Student: The target is bacterial ribosome-binding factor A: MSRSARVGDLLIEELSDLLLREIKDPRIGFVTITEAEVSDDLRHARVYVVTHETGEERQRTLEGLQSARSYLRAALGRRLRLRYIPELTFCIDETLERGLRIHEILKSLETGEKLDGQGS

The starting design is a 67-residue minibinder: DPEIDEAIREAAEEFFRFVSEHDPSEEETKEAYDRLIKRLYRVAGGDHEARRKINRVFALLIILLRQ

Co-folded model of the target and the binder:
Amino acid sequence: MSRSARVGDLLIEELSDLLLREIKDPRIGFVTITEAEVSDDLRHARVYVVTHETGEERQRTLEGLQSARSYLRAALGRRLRLRYIPELTFCIDETLERGLRIHEILKSLETGEKLDGQGS
Amino acid sequence: DPEIDEAIREAAEEFFRFVSEHDPSEEETKEAYDRLIKRLYRVAGGDHEARRKINRVFALLIILLRQ
């Protein structure tokens, strides 16, 4: 596993906890982090999120996250033993929302496997 | 990994049932999500692909339950 992927996993874990437990900004509703893409030099991270809210509340959450970037980065510095905490950019995970494979995901969780390969 | 996939399935069903049956507040939903995600991360360990699957499954559940 690359260093950027490892840092990404650490960011997801710690940012998720910060967003759930420490952030008191009323604009920031319930968000979950799906991915953190960290640059090769470990200086920048693009953090993909899904919000529980829709419409105007989603936009307020994004604005809240954007204005909290410096605070979140400082909080990460207190939690992580990294030489440099990447600068954060928050984005909506449009791939997950657009390309939902709902039936495929639920099917893999419920049955695990289907015997379609027998032919006929 | 079938052990990880089974753990994901169990946690996803637990989360879905919790939200559907109890109509929890936003705070209660956040706490349930956090507990289940952390449990799954312990099972996955450092397996990056398993962690991505966990994240995507629960993000999808949140979208479906957003209605």

What does the site look like?

Tutor: The binder's helix 2 lies against target E13, D17, L20, R21 and F30. Its helix 3 crosses the target's strand residues T32, T34 and V50, reaching loop residue H52 and a helix bearing I102 and I105. All structures and outcomes here are computed predictions, plausible but untested by experiment.

Student: What do N55A and A59I do? In helix 3, N55 rests on target T34 and A59 on target V50.

Tutor: Their predicted effect is negative, and no reliable binding pose emerges. Isoleucine may crowd the target's strands, but losing asparagine could also matter. The starting sequence remains the working design.

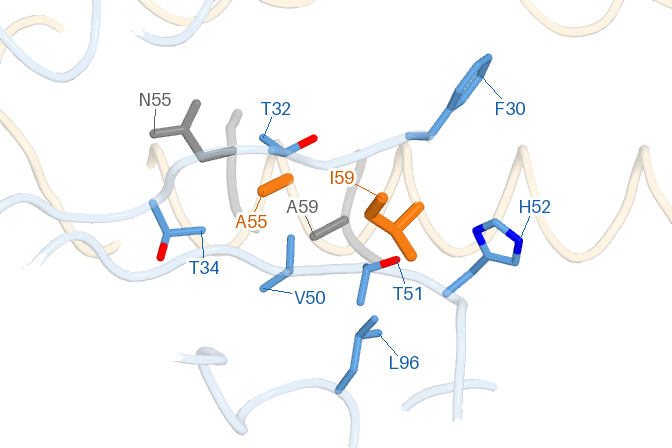
Binder N55A and A59I near target T34 and V50, with old side chains gray, new ones orange and target residues blue. Throughout, dashed lines are the polar contacts of just the one model drawn; a bond that most other predictions lack is treated as absent in the text.

Student: What about I62E? This helix 3 isoleucine touches target F30, T32 and H52.

Tutor: It is predicted to be very harmful, leaving the binder's placement uncertain. A carboxylate probably pays heavily for shedding water beside the target's aromatic F30.

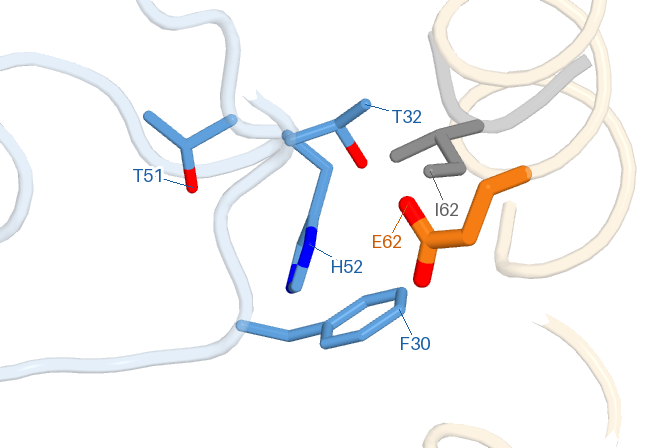
Binder I62E beside target F30, T32 and H52.

Student: And I62Q with I63K? The neighbouring I63 contacts target V50, E97 and L100.

Tutor: This design is predicted to bind more weakly, and its contacts are unresolved. Two long polar side chains may suit this largely nonpolar patch poorly.

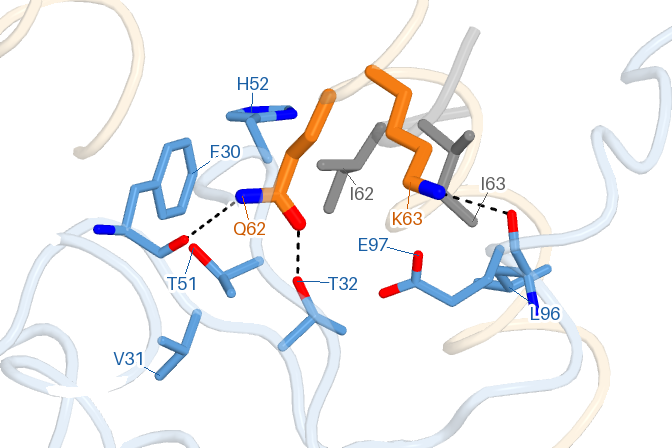
Binder I62Q and I63K near target F30, H52, L96 and E97.

Student: How does A59W fare alone, replacing the alanine against target V50?

Tutor: It is inferior by the score, with no dependable pose. Tryptophan is probably too large for a spot where helix and strand approach closely.

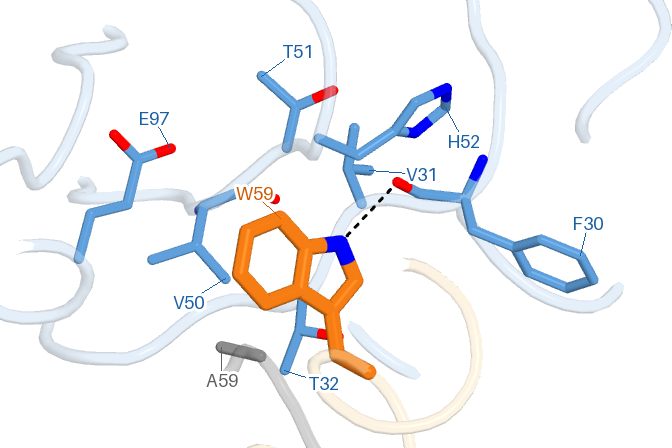
Binder A59W among target T32, V50 and H52.

Student: What happens with I8H and E26D? I8, in helix 1, has no consistent target contact, while E26, in helix 2, sits near the similarly charged target E53.

Tutor: The predicted effect is negative, and the binder has no clear placement. Aspartate keeps the negative charge and histidine might disturb the binder's own packing, but the contacts don't explain the result.

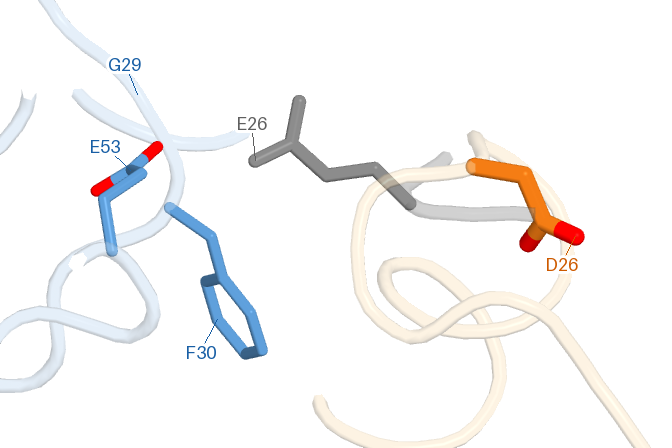
Binder E26D, overlaid on the earlier design's pose, near target G29, F30 and E53.

Student: What about A59R with L64H? A59 meets target V50, whereas L64, further along helix 3, has no steady partner.

Tutor: The pair is predicted to be harmful, and no trustworthy pose results. Arginine may be another oversized replacement for A59, though histidine's share is unknown.

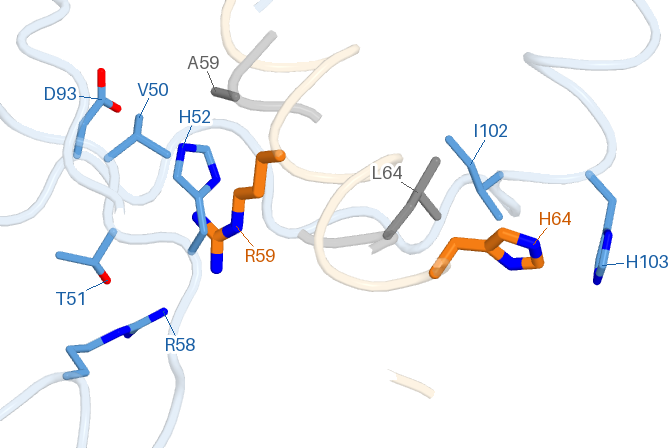
Binder A59R and L64H with target V50, H52 and I102.

Student: Suppose I62K puts a positive charge where isoleucine meets target F30, T32 and H52.

Tutor: Weaker binding is predicted, though the setback is smaller than with glutamate. The new contacts are uncertain, but this patch seems to dislike either charge.

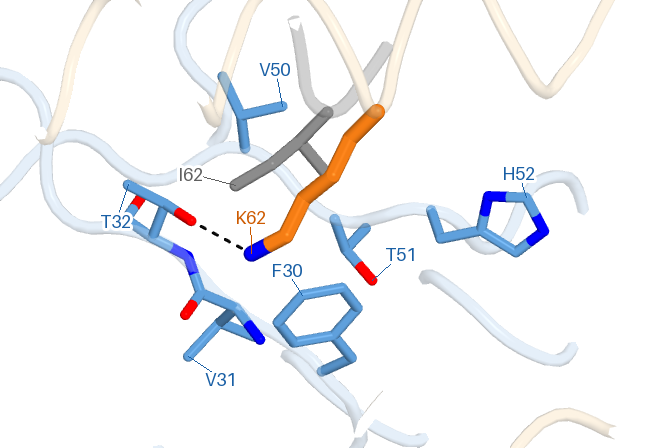
Binder I62K beside target F30, T32 and H52.

Student: How about Y41K and R66H? Y41, in helix 2, leans on target E13. R66, in helix 3, hydrogen-bonds to the target's T51 backbone, touches its H52, E53 and T54, and pairs with its E97, close to its positive R58.

Tutor: Together they are predicted to be harmless but no better, so neither is kept. K41 forms a salt bridge with target E13, and H66 retains only target H52. The pose shifts, and binder R51 stops touching target D9. Gains and losses may cancel.

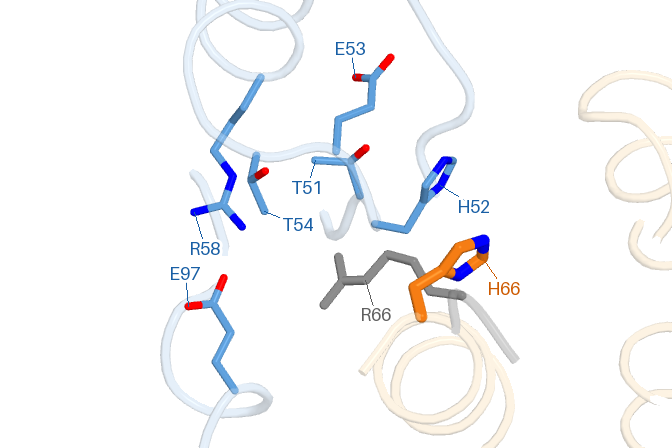
Binder R66H near target T51, H52, R58 and E97.

Student: And R9V with L64Y? R9, in helix 1, only grazes target G112, and L64 lacks a stable contact.

Tutor: By the score, that design is inferior. It has no convincing pose, and such sparse original contacts offer no explanation.

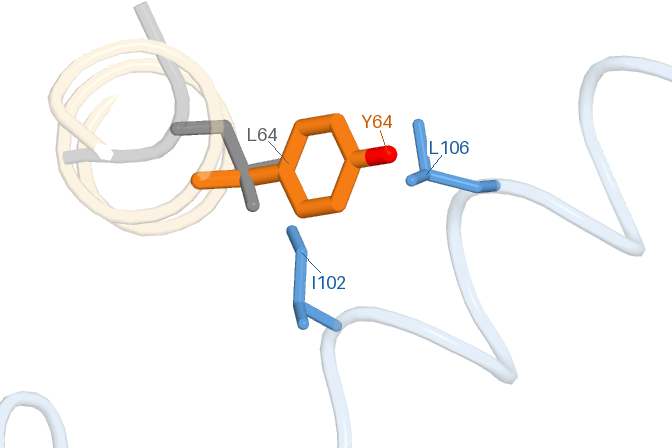
Binder L64Y near target I102 and L106.

Student: What follows from L60E and I62P? In helix 3, L60 nestles against target L100, I102 and I105, and I62 against the target's F30 patch.

Tutor: The predicted effect is negative, with the docking unresolved. Glutamate brings charge to a hydrophobic surface and proline tends to break helices, so either could be responsible.

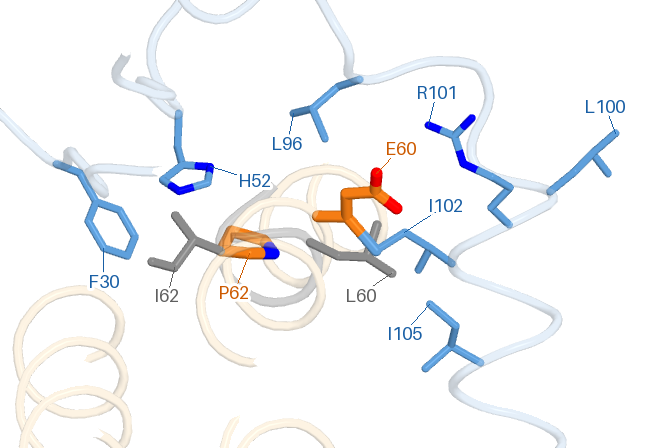
Binder L60E and I62P with target F30, L100, I102 and I105.

Student: What of A59Y with I62S, at the positions facing target V50 and F30?

Tutor: They are predicted to weaken binding, and the pose is uncertain. Crowding by tyrosine would fit the other replacements of A59, but serine's part cannot be separated.

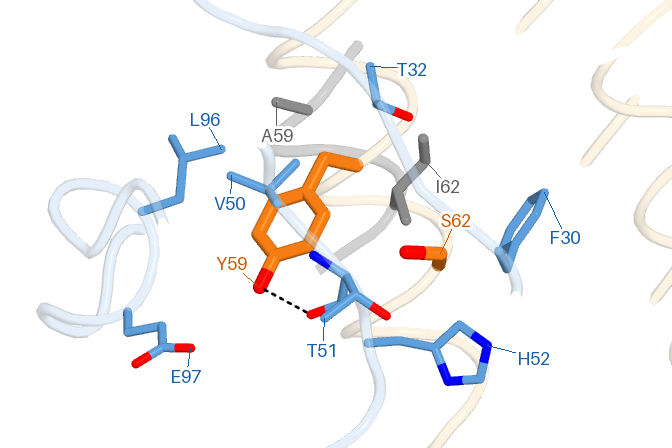
Binder A59Y and I62S near target F30, T32 and V50.

Student: And N55I with R56G? N55 touches target T34, while its neighbour R56 just brushes target D93 and L96.

Tutor: These are predicted to be harmful, yielding no reliable placement. Glycine may loosen helix 3, and asparagine may suit the polar threonine better. The working design is still the original.

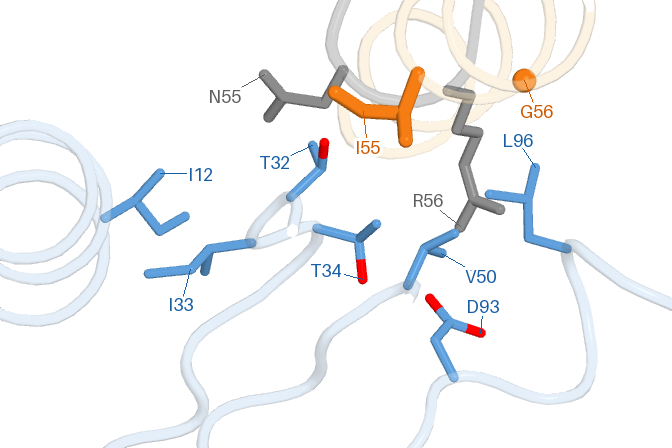
Binder N55I and R56G near target T34, D93 and L96.

Student: What do Y33H and R66Q do? Y33, in helix 2, contacts target L20, F30 and T32, and R66 lies along the target's H52 loop, near its R58 and E97.

Tutor: The predicted effect is strongly positive, and this becomes the working design. H33 rests on target F30, while Q66 touches target H52 and hydrogen-bonds to its backbone. The smaller ring may fit more easily, and glutamine may relieve repulsion from target R58, but neither mutation can be credited alone.

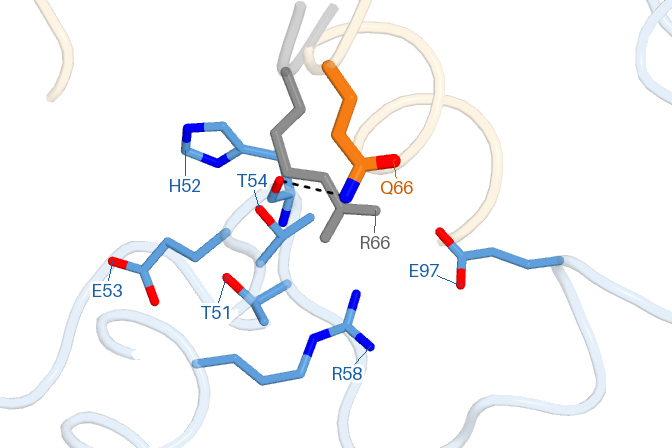
Binder R66Q beside target H52, R58 and E97.

Student: How about R56Y? In this working design, R56 lies against target L96.

Tutor: The design is predicted to bind much more tightly, so the mutation is kept. Y56 contacts target T34, E35, L96, R101, I105 and L115 and hydrogen-bonds to that E35, although binder L64 loses touch with target I102. The ring probably fills a space between strand and helix, while removing a positive charge near target R101.

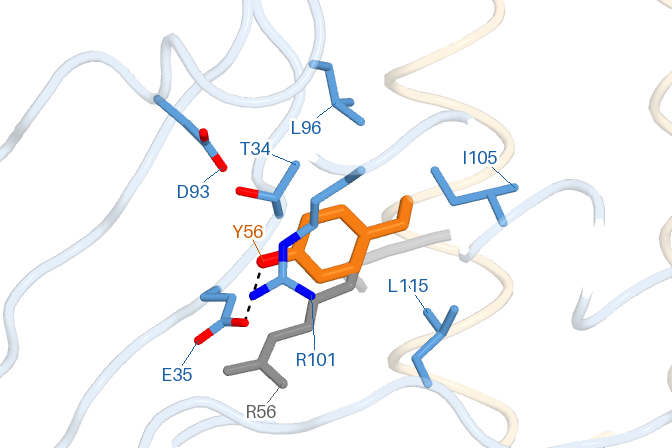
Binder R56Y among target T34, E35, L96, R101, I105 and L115.

Student: What does Y41K do by itself now, replacing the ring against target E13?

Tutor: It is far inferior by the score and is dropped. K41 touches E13 and forms a salt bridge with it, and binder I63 gains target L96, but binder H48 and R51 lose their packing against target A5 and D9, respectively. The bridge seemingly doesn't repay the disturbance nearby. The earlier neutral result included R66H and a different background, so context may matter.

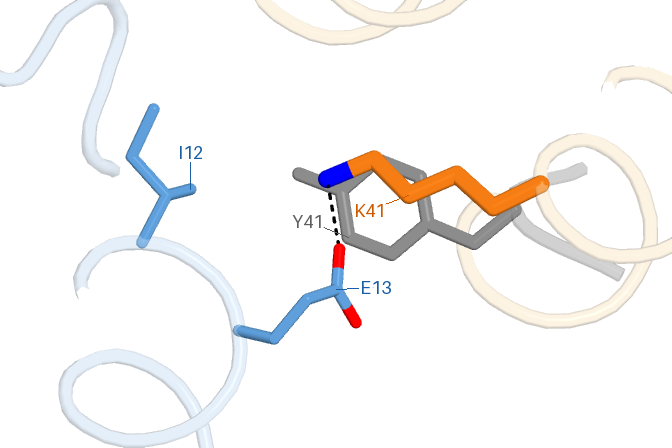
Binder Y41K beside target I12 and E13.

Student: And H48R? H48, in helix 3, touches target M1, A5 and D9, hydrogen-bonding to that aspartate.

Tutor: The predicted effect is negative, so histidine stays. R48 keeps those neighbours and forms a salt bridge with target D9, but binder R51 loses its contact there, and binder D34 loses its bridge to target R21. The longer arginine may displace its neighbours.

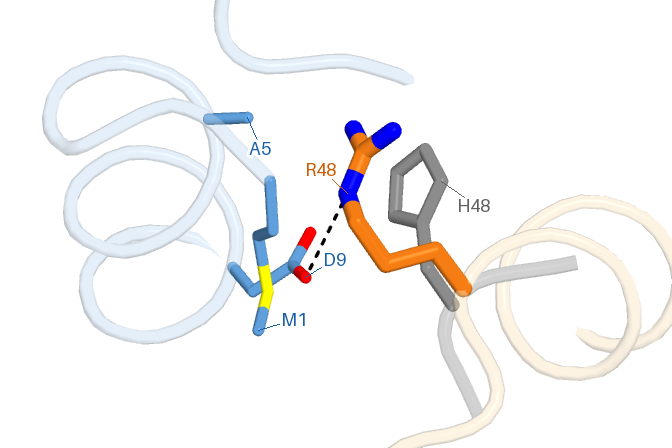
Binder H48R with target M1, A5 and D9.

Student: What about K53Y and V57L, in helix 3? K53 hydrogen-bonds to the target's S108 and E113 backbone and touches its L115. V57 meets target I105 and L109.

Tutor: Much weaker binding is predicted, and both are discarded. Neither new residue holds a steady target contact. The pose shifts: despite some gains elsewhere, binder L60 leaves target I102 and I105, and binder H33 leaves target T32. Extra bulk and lost hydrogen bonds may unseat this stretch of the target.

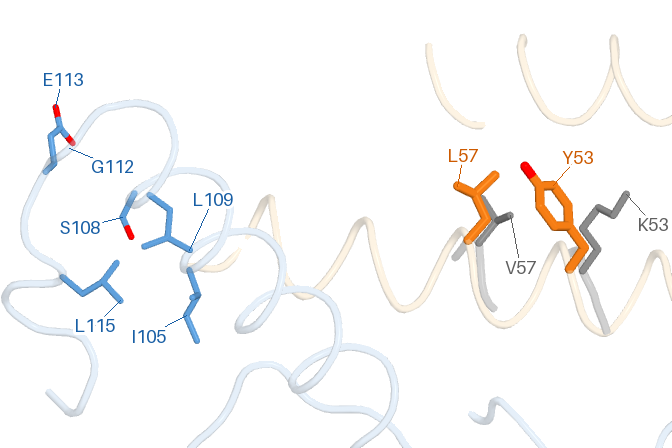
Binder K53Y and V57L near target I105, S108, L109 and E113.

Student: How do D34H and I62S fare? D34, in helix 2, touches target L20 and pairs with target R21, but sits near the acidic target D17. I62 now contacts target F30 and H52.

Tutor: The pair is predicted to be helpful and joins the working design. H34 lies against target S16, D17 and L20, hydrogen-bonding to the aspartate, while S62 keeps only target F30. Binder K30 gains target L20, and binder K38 switches its salt bridge from target D17 to E13, away from target R21. Relieved repulsion is a plausible reason. Serine also appears in an inferior design, so it may merely be tolerated.

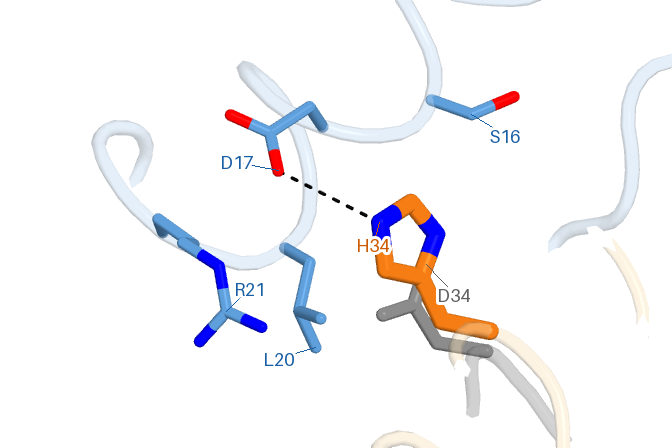
Binder D34H beside target S16, D17, L20 and R21.

Student: Which design is best overall?

Tutor: The one carrying Y33H, D34H, R56Y, I62S and R66Q, which has a confidently modelled interface and is predicted to bind far more tightly than the start: DPEIDEAIREAAEEFFRFVSEHDPSEEETKEAHHRLIKRLYRVAGGDHEARRKINYVFALLSILLQQ

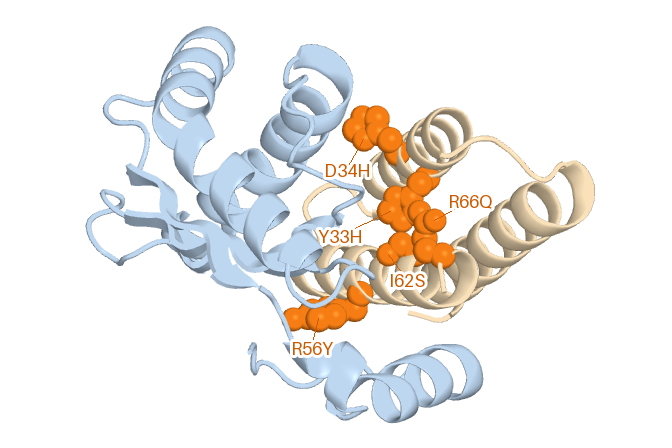
The final complex, with the target pale blue, the binder pale orange and side chains that differ from the start as orange spheres.

Student: So what does this target want from a binder?

Tutor: The predictions favor an interface carried by helix 3. The clearest single gain is Y56, an aromatic ring that also hydrogen-bonds to target E35. Around it, they favor hydrophobic V57, L60 and I63, a small A59 against target V50, and polar H48, K53 and N55, though several of these are only changed in pairs. Neutral Q66 suits the target's H52 loop. On helix 2, they favor H33 by target F30, H34 by target D17 and Y41 on target E13.

They argue against bulk at binder position 59, charge at 62, and probably glycine or proline within helix 3. They also disfavor adding a salt bridge at binder position 41 or 48 at the cost of the surrounding packing.